The target is the transcobalamin-like C-terminal domain-containing protein of a Thermoprotei archaeon, possibly just one domain of it: MSKVDLWRLLAVIATCWAIATSSLAIHYYTVSSIHPAPSAELGKVVLIVDYGNGTFHLYNVTAHLPTTLFNLTLNVAEVHYQVYSGLGVFVTSINGVANNPVENKYWTWWYWDGEQWVEGPVGAGQFELKGGEVVCWYYSRFDPATWVSEKPSSKIISVGMASPQEGSAG

The starting design is an 84-residue minibinder: PSARLRNVLLTFLEELAEELKKKGKDSEEIRETIEALAEMAEDDDPGLAIFFLKFIGFQYPDDKEIRKLFKEFKKAIKAIRAEE

Computed backbone of the complex, before any changes:
Amino acid sequence: MSKVDLWRLLAVIATCWAIATSSLAIHYYTVSSIHPAPSAELGKVVLIVDYGNGTFHLYNVTAHLPTTLFNLTLNVAEVHYQVYSGLGVFVTSINGVANNPVENKYWTWWYWDGEQWVEGPVGAGQFELKGGEVVCWYYSRFDPATWVSEKPSSKIISVGMASPQEGSAG
Amino acid sequence: PSARLRNVLLTFLEELAEELKKKGKDSEEIRETIEALAEMAEDDDPGLAIFFLKFIGFQYPDDKEIRKLFKEFKKAIKAIRAEE
Repeated sequence: MSKVDLWRLLAVIATCWAIATSSLAIHYYTVSSIHPAPSAELGKVVLIVDYGNGTFHLYNVTAHLPTTLFNLTLNVAEVHYQVYSGLGVFVTSINGVANNPVENKYWTWWYWDGEQWVEGPVGAGQFELKGGEVVCWYYSRFDPATWVSEKPSSKIISVGMASPQEGSAG
Repeated sequence: PSARLRNVLLTFLEELAEELKKKGKDSEEIRETIEALAEMAEDDDPGLAIFFLKFIGFQYPDDKEIRKLFKEFKKAIKAIRAEE
């Protein structure tokens, strides 16, 4: 057996492992998305993408619920992410704004509890939306010493709750 | 300060990997993730590695030994920052 043939075989095996790993992640994701549960009625979620510099996008989203926050976000924004089997989905960029380790700024997600923003207790791929939620992706400064991320402003809630959807139907 | 933080992070990653192995929660993907975090620590980018460790911690909320490891790590980081 030549060493060239061994190297070609090892390269094929390594390529197959990379494809299988990616395919398992896609399969898990797809099965979670298309598992045949009776679809709930259309529901509404307010999803905010706040860039931490005074600008934000607000989406009044109508979707078949329940779904995950990550799935909903994919439908309204350009999201870059990495999938870690057994750990879930780690978001690295939203709408061209990437995590910035130099400034300790990272994408975090928060939900509105009626009085304040509460940091998401799980990854976005694990958080189920059932309708009526107000959620915010916030490009937040993170303090590694305290493990605290800055929370988004409550002012955005005033804008988000004043829905003009009937007025904009023109 | 990067050298101290790097050493604390690398020590923690070794302890986390060993604890996961003892518990049978050590998969190829988790081992690869821990290795990637160790590479981040060596590249003087500990903030991203620490932020991602917060994400990993979400997967083990009821594990007392893993929670103890994270608590000791947070204390070590606070000590480094207090000296600066």

The site is built largely from strands and loops. Target Tyr84, Leu87 and Phe90 form a hydrophobic patch, Tyr106, Phe142 and Trp147 add aromatic surface, and Glu119 and Asp143 supply negative charge. The binder lays helix 3 across this site, flanked by helices 2 and 4.

All structures and binding effects here are computed, not measured. Each round mutates the incumbent, the best design so far.

## Round 1: Position 73

How does F73L alter recognition of the target? Predicted recognition improves, and the mutation is kept. Binder Leu73, on helix 4, rests against target Trp147 just as phenylalanine did. Elsewhere, binder Ile30 reaches target Gly86, while binder Ile77 leaves target Ala145. The smaller side chain may fit more comfortably, but the contacts offer no clear explanation.

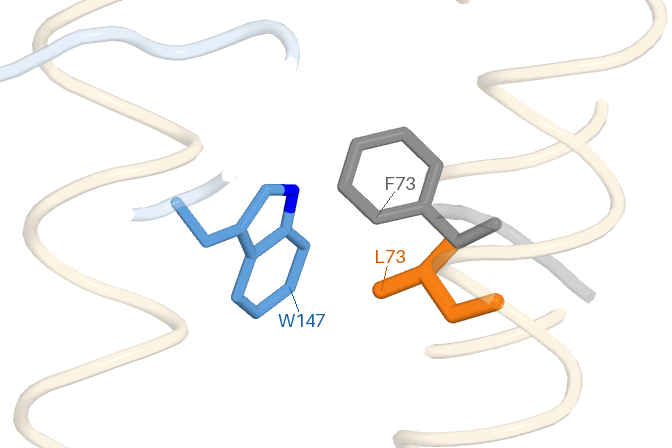
F73L beside target Trp147, with the old side chain gray, the new one orange and target residues blue. These views use one predicted model apiece and draw its polar contacts as dashes; the text counts only contacts that most of the models share.

## Round 2: Three rings on helix 3

Does L48F+F51Y+F52H compromise binding? Yes, predicted binding suffers. On the binder, Tyr51 gains a hydrogen bond to the backbone of target Trp107 and His52 gains one to target Tyr84, while position 48 loses its backbone bond to target Tyr106. New hydrogen bonds may not repay the cost of burying polar groups, though no single mutation can be blamed.

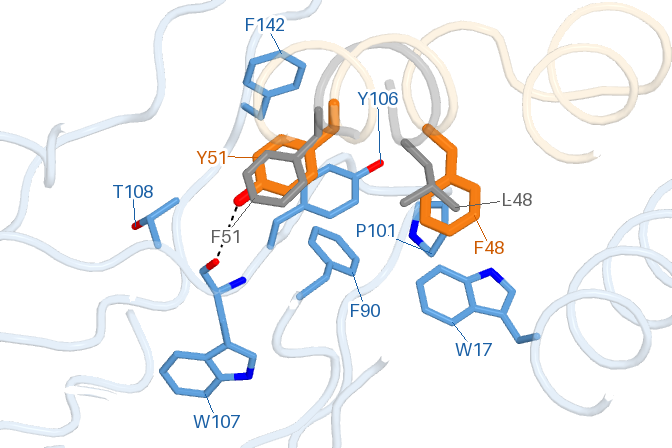
F51Y and L48F near target Phe90, Pro101, Tyr106 and Trp107, with the old binder overlaid on the new pose.

## Round 3: Positions 47, 52 and 62

Is G47D+F52L+D62E an upgrade? Yes, a predicted upgrade, and all three carry forward. Binder Gly47 only grazed the target, whereas Asp47 hydrogen-bonds to target Asn104 and touches Pro144. Binder Leu52 keeps target Tyr84 and Phe90 and adds Leu87, filling out the hydrophobic patch. Either could explain the gain; Glu62, in a binder loop, makes no lasting contact.

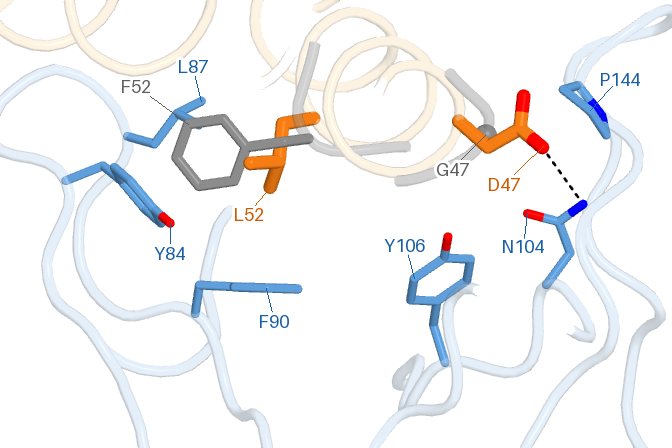
G47D and F52L with target Tyr84, Leu87, Phe90, Asn104 and Pro144.

## Round 4: Position 54

Does K54Y weaken the interaction? Yes, the modelled interaction weakens sharply. Binder Lys54, on helix 3, forms a salt bridge with target Glu119 and hydrogen-bonds to Ser149 and the Trp147 backbone. Tyrosine lies against target Phe142 and Trp147, but its only polar link is a hydrogen bond to Glu119, and the binder shifts. Aromatic packing seems a poor substitute for the charge.

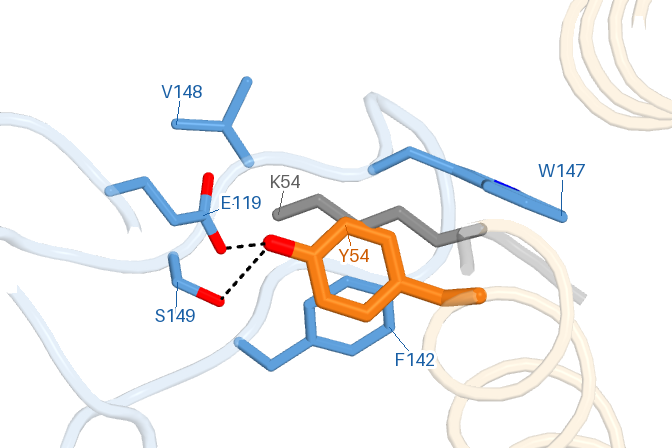
K54Y among target Glu119, Phe142, Trp147 and Ser149.

## Round 5: The middle of helix 3

Would dropping L48Q+F51H+L52I+K54Y mean missing a better binder? No, predicted binding declines steeply. Binder positions 48, 51 and 52 all lose target Phe90, with Ile52 left without a stable contact, and Tyr54 gives up the salt bridge. The binder moves, plausibly because its hydrophobic and charged anchors are disturbed together.

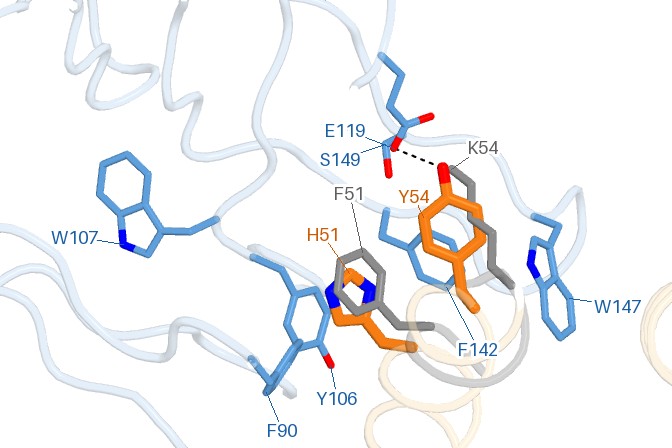
K54Y and F51H with target Phe90, Tyr106, Glu119, Phe142 and Trp147.

## Round 6: Aliphatic side chains

Is D47L+L48P+F51V+F55L likely to hurt the interaction? Yes, it is predicted to hurt badly. Binder Leu47 loses the hydrogen bond to target Asn104, binder Pro48 makes no lasting contact, and binder Val51 no longer reaches target Phe90 or Thr108. Binder Leu55 picks up target Phe90 and Tyr106 in a shifted pose, apparently too little compensation.

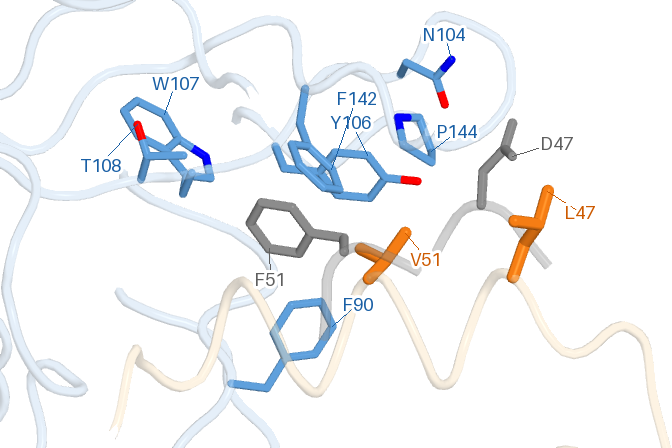
F51V and D47L with target Phe90, Asn104, Tyr106, Thr108 and Pro144.

## Round 7: An amide at 47

How does D47N alter recognition? Computed recognition improves, making this the incumbent. Binder Asn47 still touches target Asn104, but now hydrogen-bonds to the backbone of Pro101 and, through its own backbone, to Tyr106. Unlike aspartate, the amide can donate a hydrogen bond to a backbone carbonyl, which probably suits this spot.

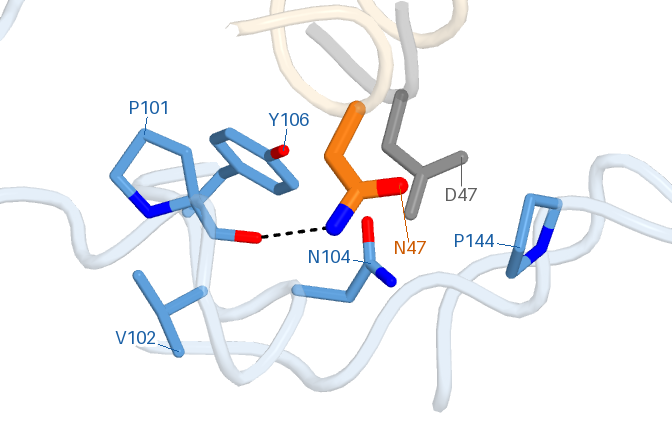
D47N near target Pro101, Asn104 and Tyr106.

## Round 8: Helices 2 and 3

Does I30S+T33H+L52M+K54Y compromise binding? Yes, predicted binding is severely compromised. Binder His33 loses threonine's hydrogen bond to the backbone of target Gly86, and binder Glu29 and Glu32 lose their bonds to the same loop. Binder Met52 releases target Leu87. Since K54Y was very costly alone, the missing salt bridge may explain much of the drop.

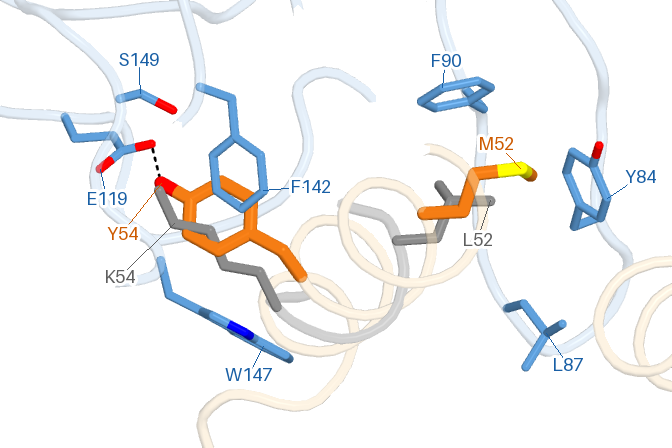
K54Y and L52M with target Tyr84, Leu87, Phe90, Glu119 and Trp147.

## Round 9: Positions 36, 52, 56 and 58

Is A36E+L52F+I56V+F58Q an upgrade? No, a predicted downgrade. Binder Glu36 and Gln58 only brush target Tyr84 and Pro121, respectively, where their nonpolar predecessors packed. Binder Phe52 loses target Leu87, although binder Val56 retains it. Looser packing may be responsible, along with lost hydrogen bonds from helix 2 to target Ser85 and Gly86.

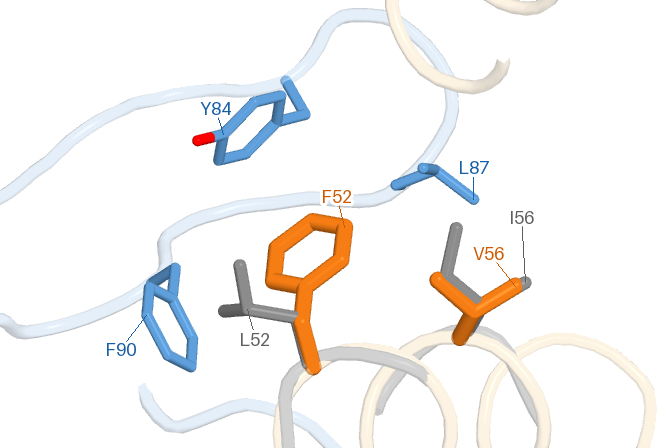
L52F and I56V by target Tyr84, Leu87 and Phe90, with the old binder overlaid on the new pose.

## Round 10: Position 59

Does Q59V weaken the interaction? Yes, the computed interaction is much weaker. Binder Gln59, on helix 3, hydrogen-bonds to the backbone of target Gly86, which valine's short, nonpolar side chain cannot do. The pose changes, and binder Glu29 also loses its backbone bond to that glycine. Glutamine appears to help pin the binder to this loop.

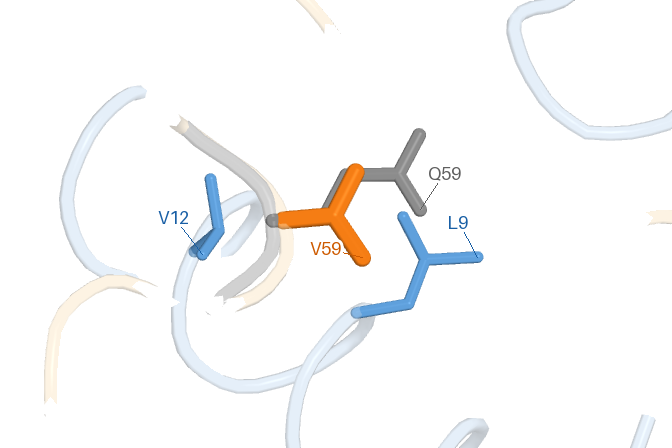
Q59V with target Leu9 and Val12, the old binder overlaid on the new pose.

## Round 11: Tyrosine at 54 with asparagine at 47

Would passing over K54Y on this incumbent mean missing a better binder? No, predicted binding falls heavily. The salt bridge to target Glu119 again becomes a hydrogen bond, the bonds to target Ser149 and Trp147 vanish, and the binder shifts. Binder Asn47 evidently does not make the lysine dispensable.

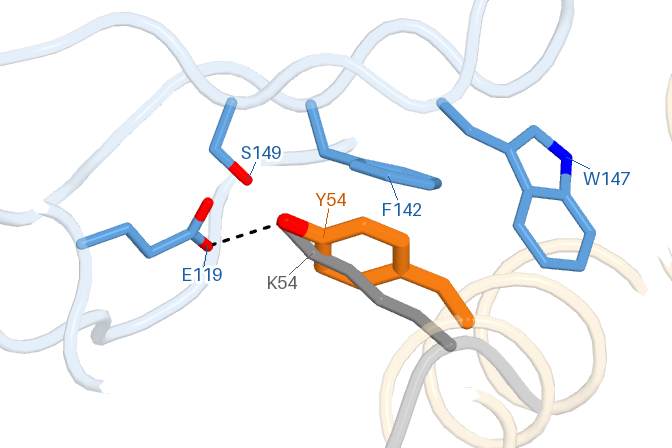
K54Y by target Glu119, Phe142, Trp147 and Ser149, with the old binder overlaid on the new pose.

## Round 12: Across three helices

Is E29P+F51Y+F58R+K78A likely to hurt the interaction? No, it is predicted to help, and all four join the incumbent. Binder Arg58 trades packing against target Pro121 for a second salt bridge to Glu119, and binder Ala78 gains contact with target Ala145. Binder Pro29 preserves the backbone bonds to target Ser85 and Gly86, while binder Tyr51 keeps its aromatic partners but loses target Thr108. The added charge pair is an appealing explanation, though it is not tested alone.

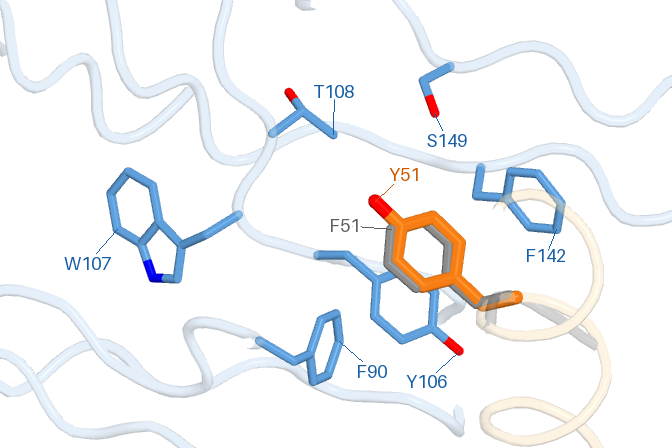
F51Y among target Phe90, Tyr106, Thr108 and Phe142, with the old binder overlaid on the new pose.

## Round 13: Around target Trp147

How does I50E+K54F+P61E+F70V alter recognition? Predicted recognition worsens. Binder Glu50 adds a hydrogen bond to target Trp147, binder Val70 still touches that ring, and binder Glu61 has no steady partner. Binder Phe54 keeps lysine's packing but cannot bond to target Glu119 or Ser149, a likely contributor given the results with tyrosine.

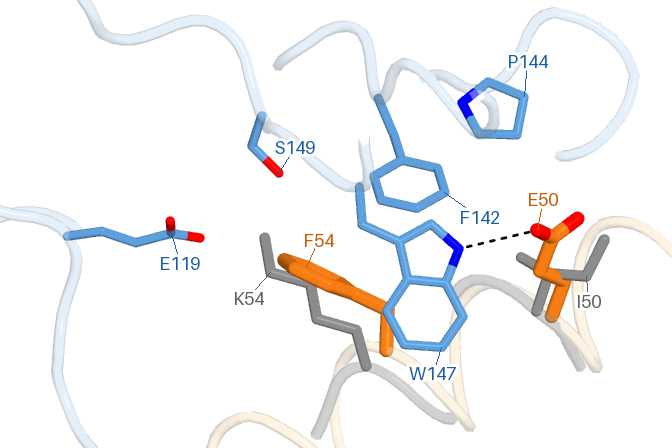
K54F and I50E with target Glu119, Phe142, Trp147 and Ser149.

## Round 14: Lysine at 51

Does Y51K compromise binding? Yes, modelled binding suffers greatly. Binder Lys51 still touches target Phe90, Tyr106 and Phe142, and even hydrogen-bonds to Ser149, while binder Pro29 loses its backbone bonds. A flexible, charged chain probably fills this aromatic pocket less well than a ring, and pays a price for shedding water.

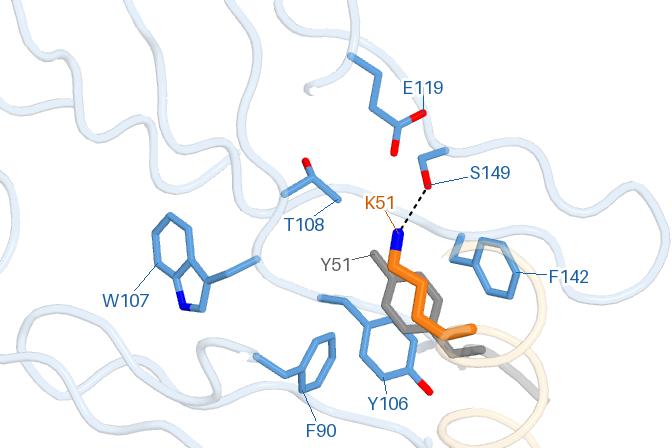
Y51K among target Phe90, Tyr106, Phe142 and Ser149.

## Round 15: Tyrosine at 54 with arginine at 58

Is K54Y an upgrade on this incumbent? No, a predicted downgrade, though milder than before. Tyrosine retains the packing against target Phe142 and Trp147, but loses the Ser149 bond and the salt bridge to Glu119. Binder Arg58 may cushion the loss by keeping a positive charge beside that glutamate.

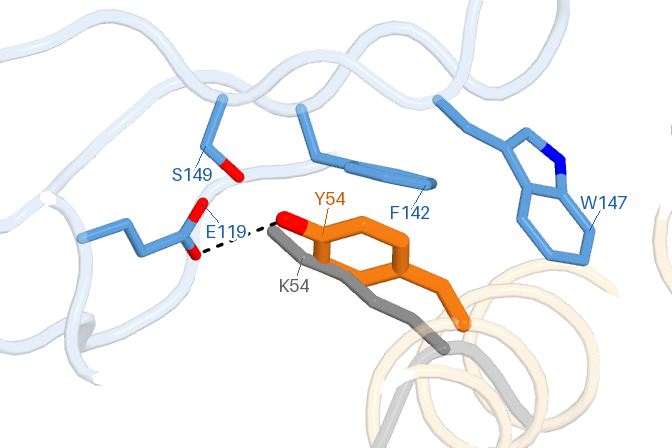
K54Y near target Glu119, Phe142, Trp147 and Ser149, with the old binder overlaid on the new pose.

## Round 16: Position 74

Does K74R weaken the interaction? No, the predicted interaction is essentially unaffected, and the incumbent keeps Lys74. From helix 4, either side chain leans on target Trp147 and no other contact changes, as might be expected of two long, positively charged residues.

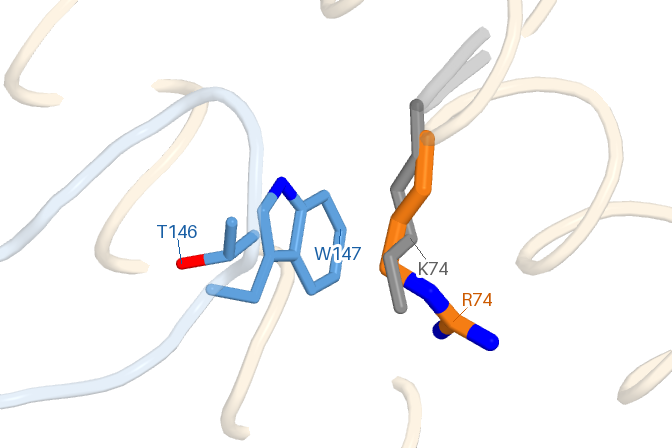
K74R beside target Thr146 and Trp147.

## Round 17: Positions 40, 50, 59 and 81

Would dropping M40E+I50L+Q59M+R81H mean missing a better binder? No, expected binding is far poorer. Binder Leu50 adds contacts with target Phe142 and Pro144. However, binder Glu40 leaves target Tyr84, binder Met59 loses the hydrogen bond to target Gly86, and binder His81 forfeits the salt bridge to target Asp143. The pose shifts, and these losses presumably outweigh the extra packing.

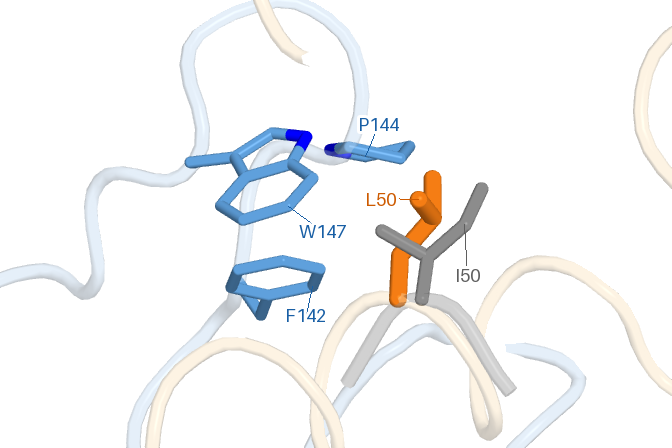
I50L by target Phe142, Pro144 and Trp147, with the old binder overlaid on the new pose.

## Round 18: Positions 36, 54 and 61

Is A36D+K54Y+P61A likely to hurt the interaction? Yes, the prediction is that it does. Binder Asp36 scarcely meets target Tyr84, where alanine packed, and binder Ala61, like proline, makes no lasting contact. Binder Tyr54 again lacks the salt bridge to target Glu119, which could by itself account for the decline.

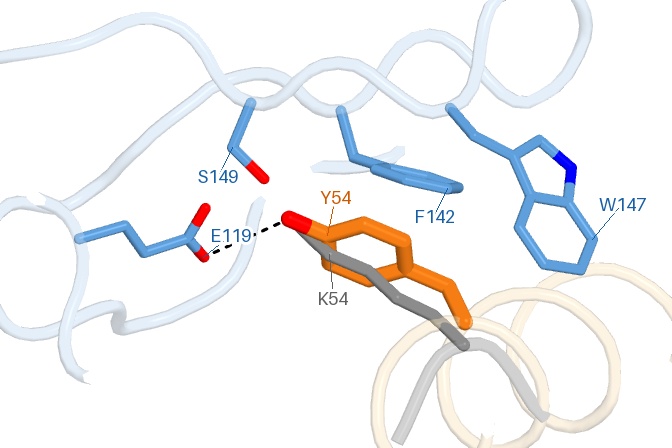
K54Y with target Glu119, Phe142, Trp147 and Ser149.

## What the target wants

The best design comes from round 12 and is predicted to bind far better than the start. It carries E29P+G47N+F51Y+F52L+F58R+D62E+F73L+K78A: PSARLRNVLLTFLEELAEELKKKGKDSEPIRETIEALAEMAEDDDPNLAIYLLKFIGRQYPEDKEIRKLFKELKKAIAAIRAEE

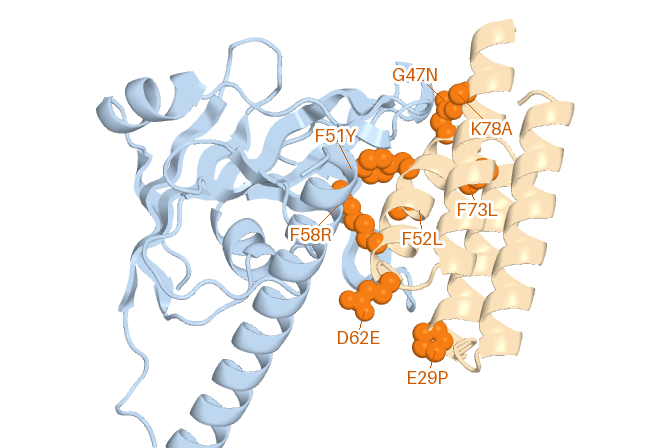
The final complex, with the target pale blue, the binder pale orange and side chains that differ from the start as orange spheres.

The predictions favor a binder whose helix 3 offers a hydrophobic center: an aromatic ring at 51 among target Phe90, Tyr106 and Phe142, with leucines at 48 and 52 against target Phe90. Around it they favor specific polar links, from binder Asn47 to the backbone of target Pro101, binder Lys54 to target Glu119 and Ser149, and binder Gln59 to the backbone of target Gly86. Single mutations support the choices at 47, 51, 54 and 59, as well as leucine over phenylalanine at 73, beside target Trp147. Position 74 accepts lysine or arginine.

Support is less direct, coming from grouped mutations, for binder Leu48 and Leu52, for arginines at 58 and 81 facing target Glu119 and Asp143, and for nonpolar residues at 36 and 40 against target Tyr84.

The predictions argue against an aromatic ring at binder position 54, lysine at 51, and a nonpolar side chain at 59. Designs with acids at 36 or 40 also fare poorly, as do many that loosen helix 2 from target Ser85 and Gly86. An added hydrogen bond or contact is no guarantee of better predicted binding when the side chain's chemistry does not suit its surroundings.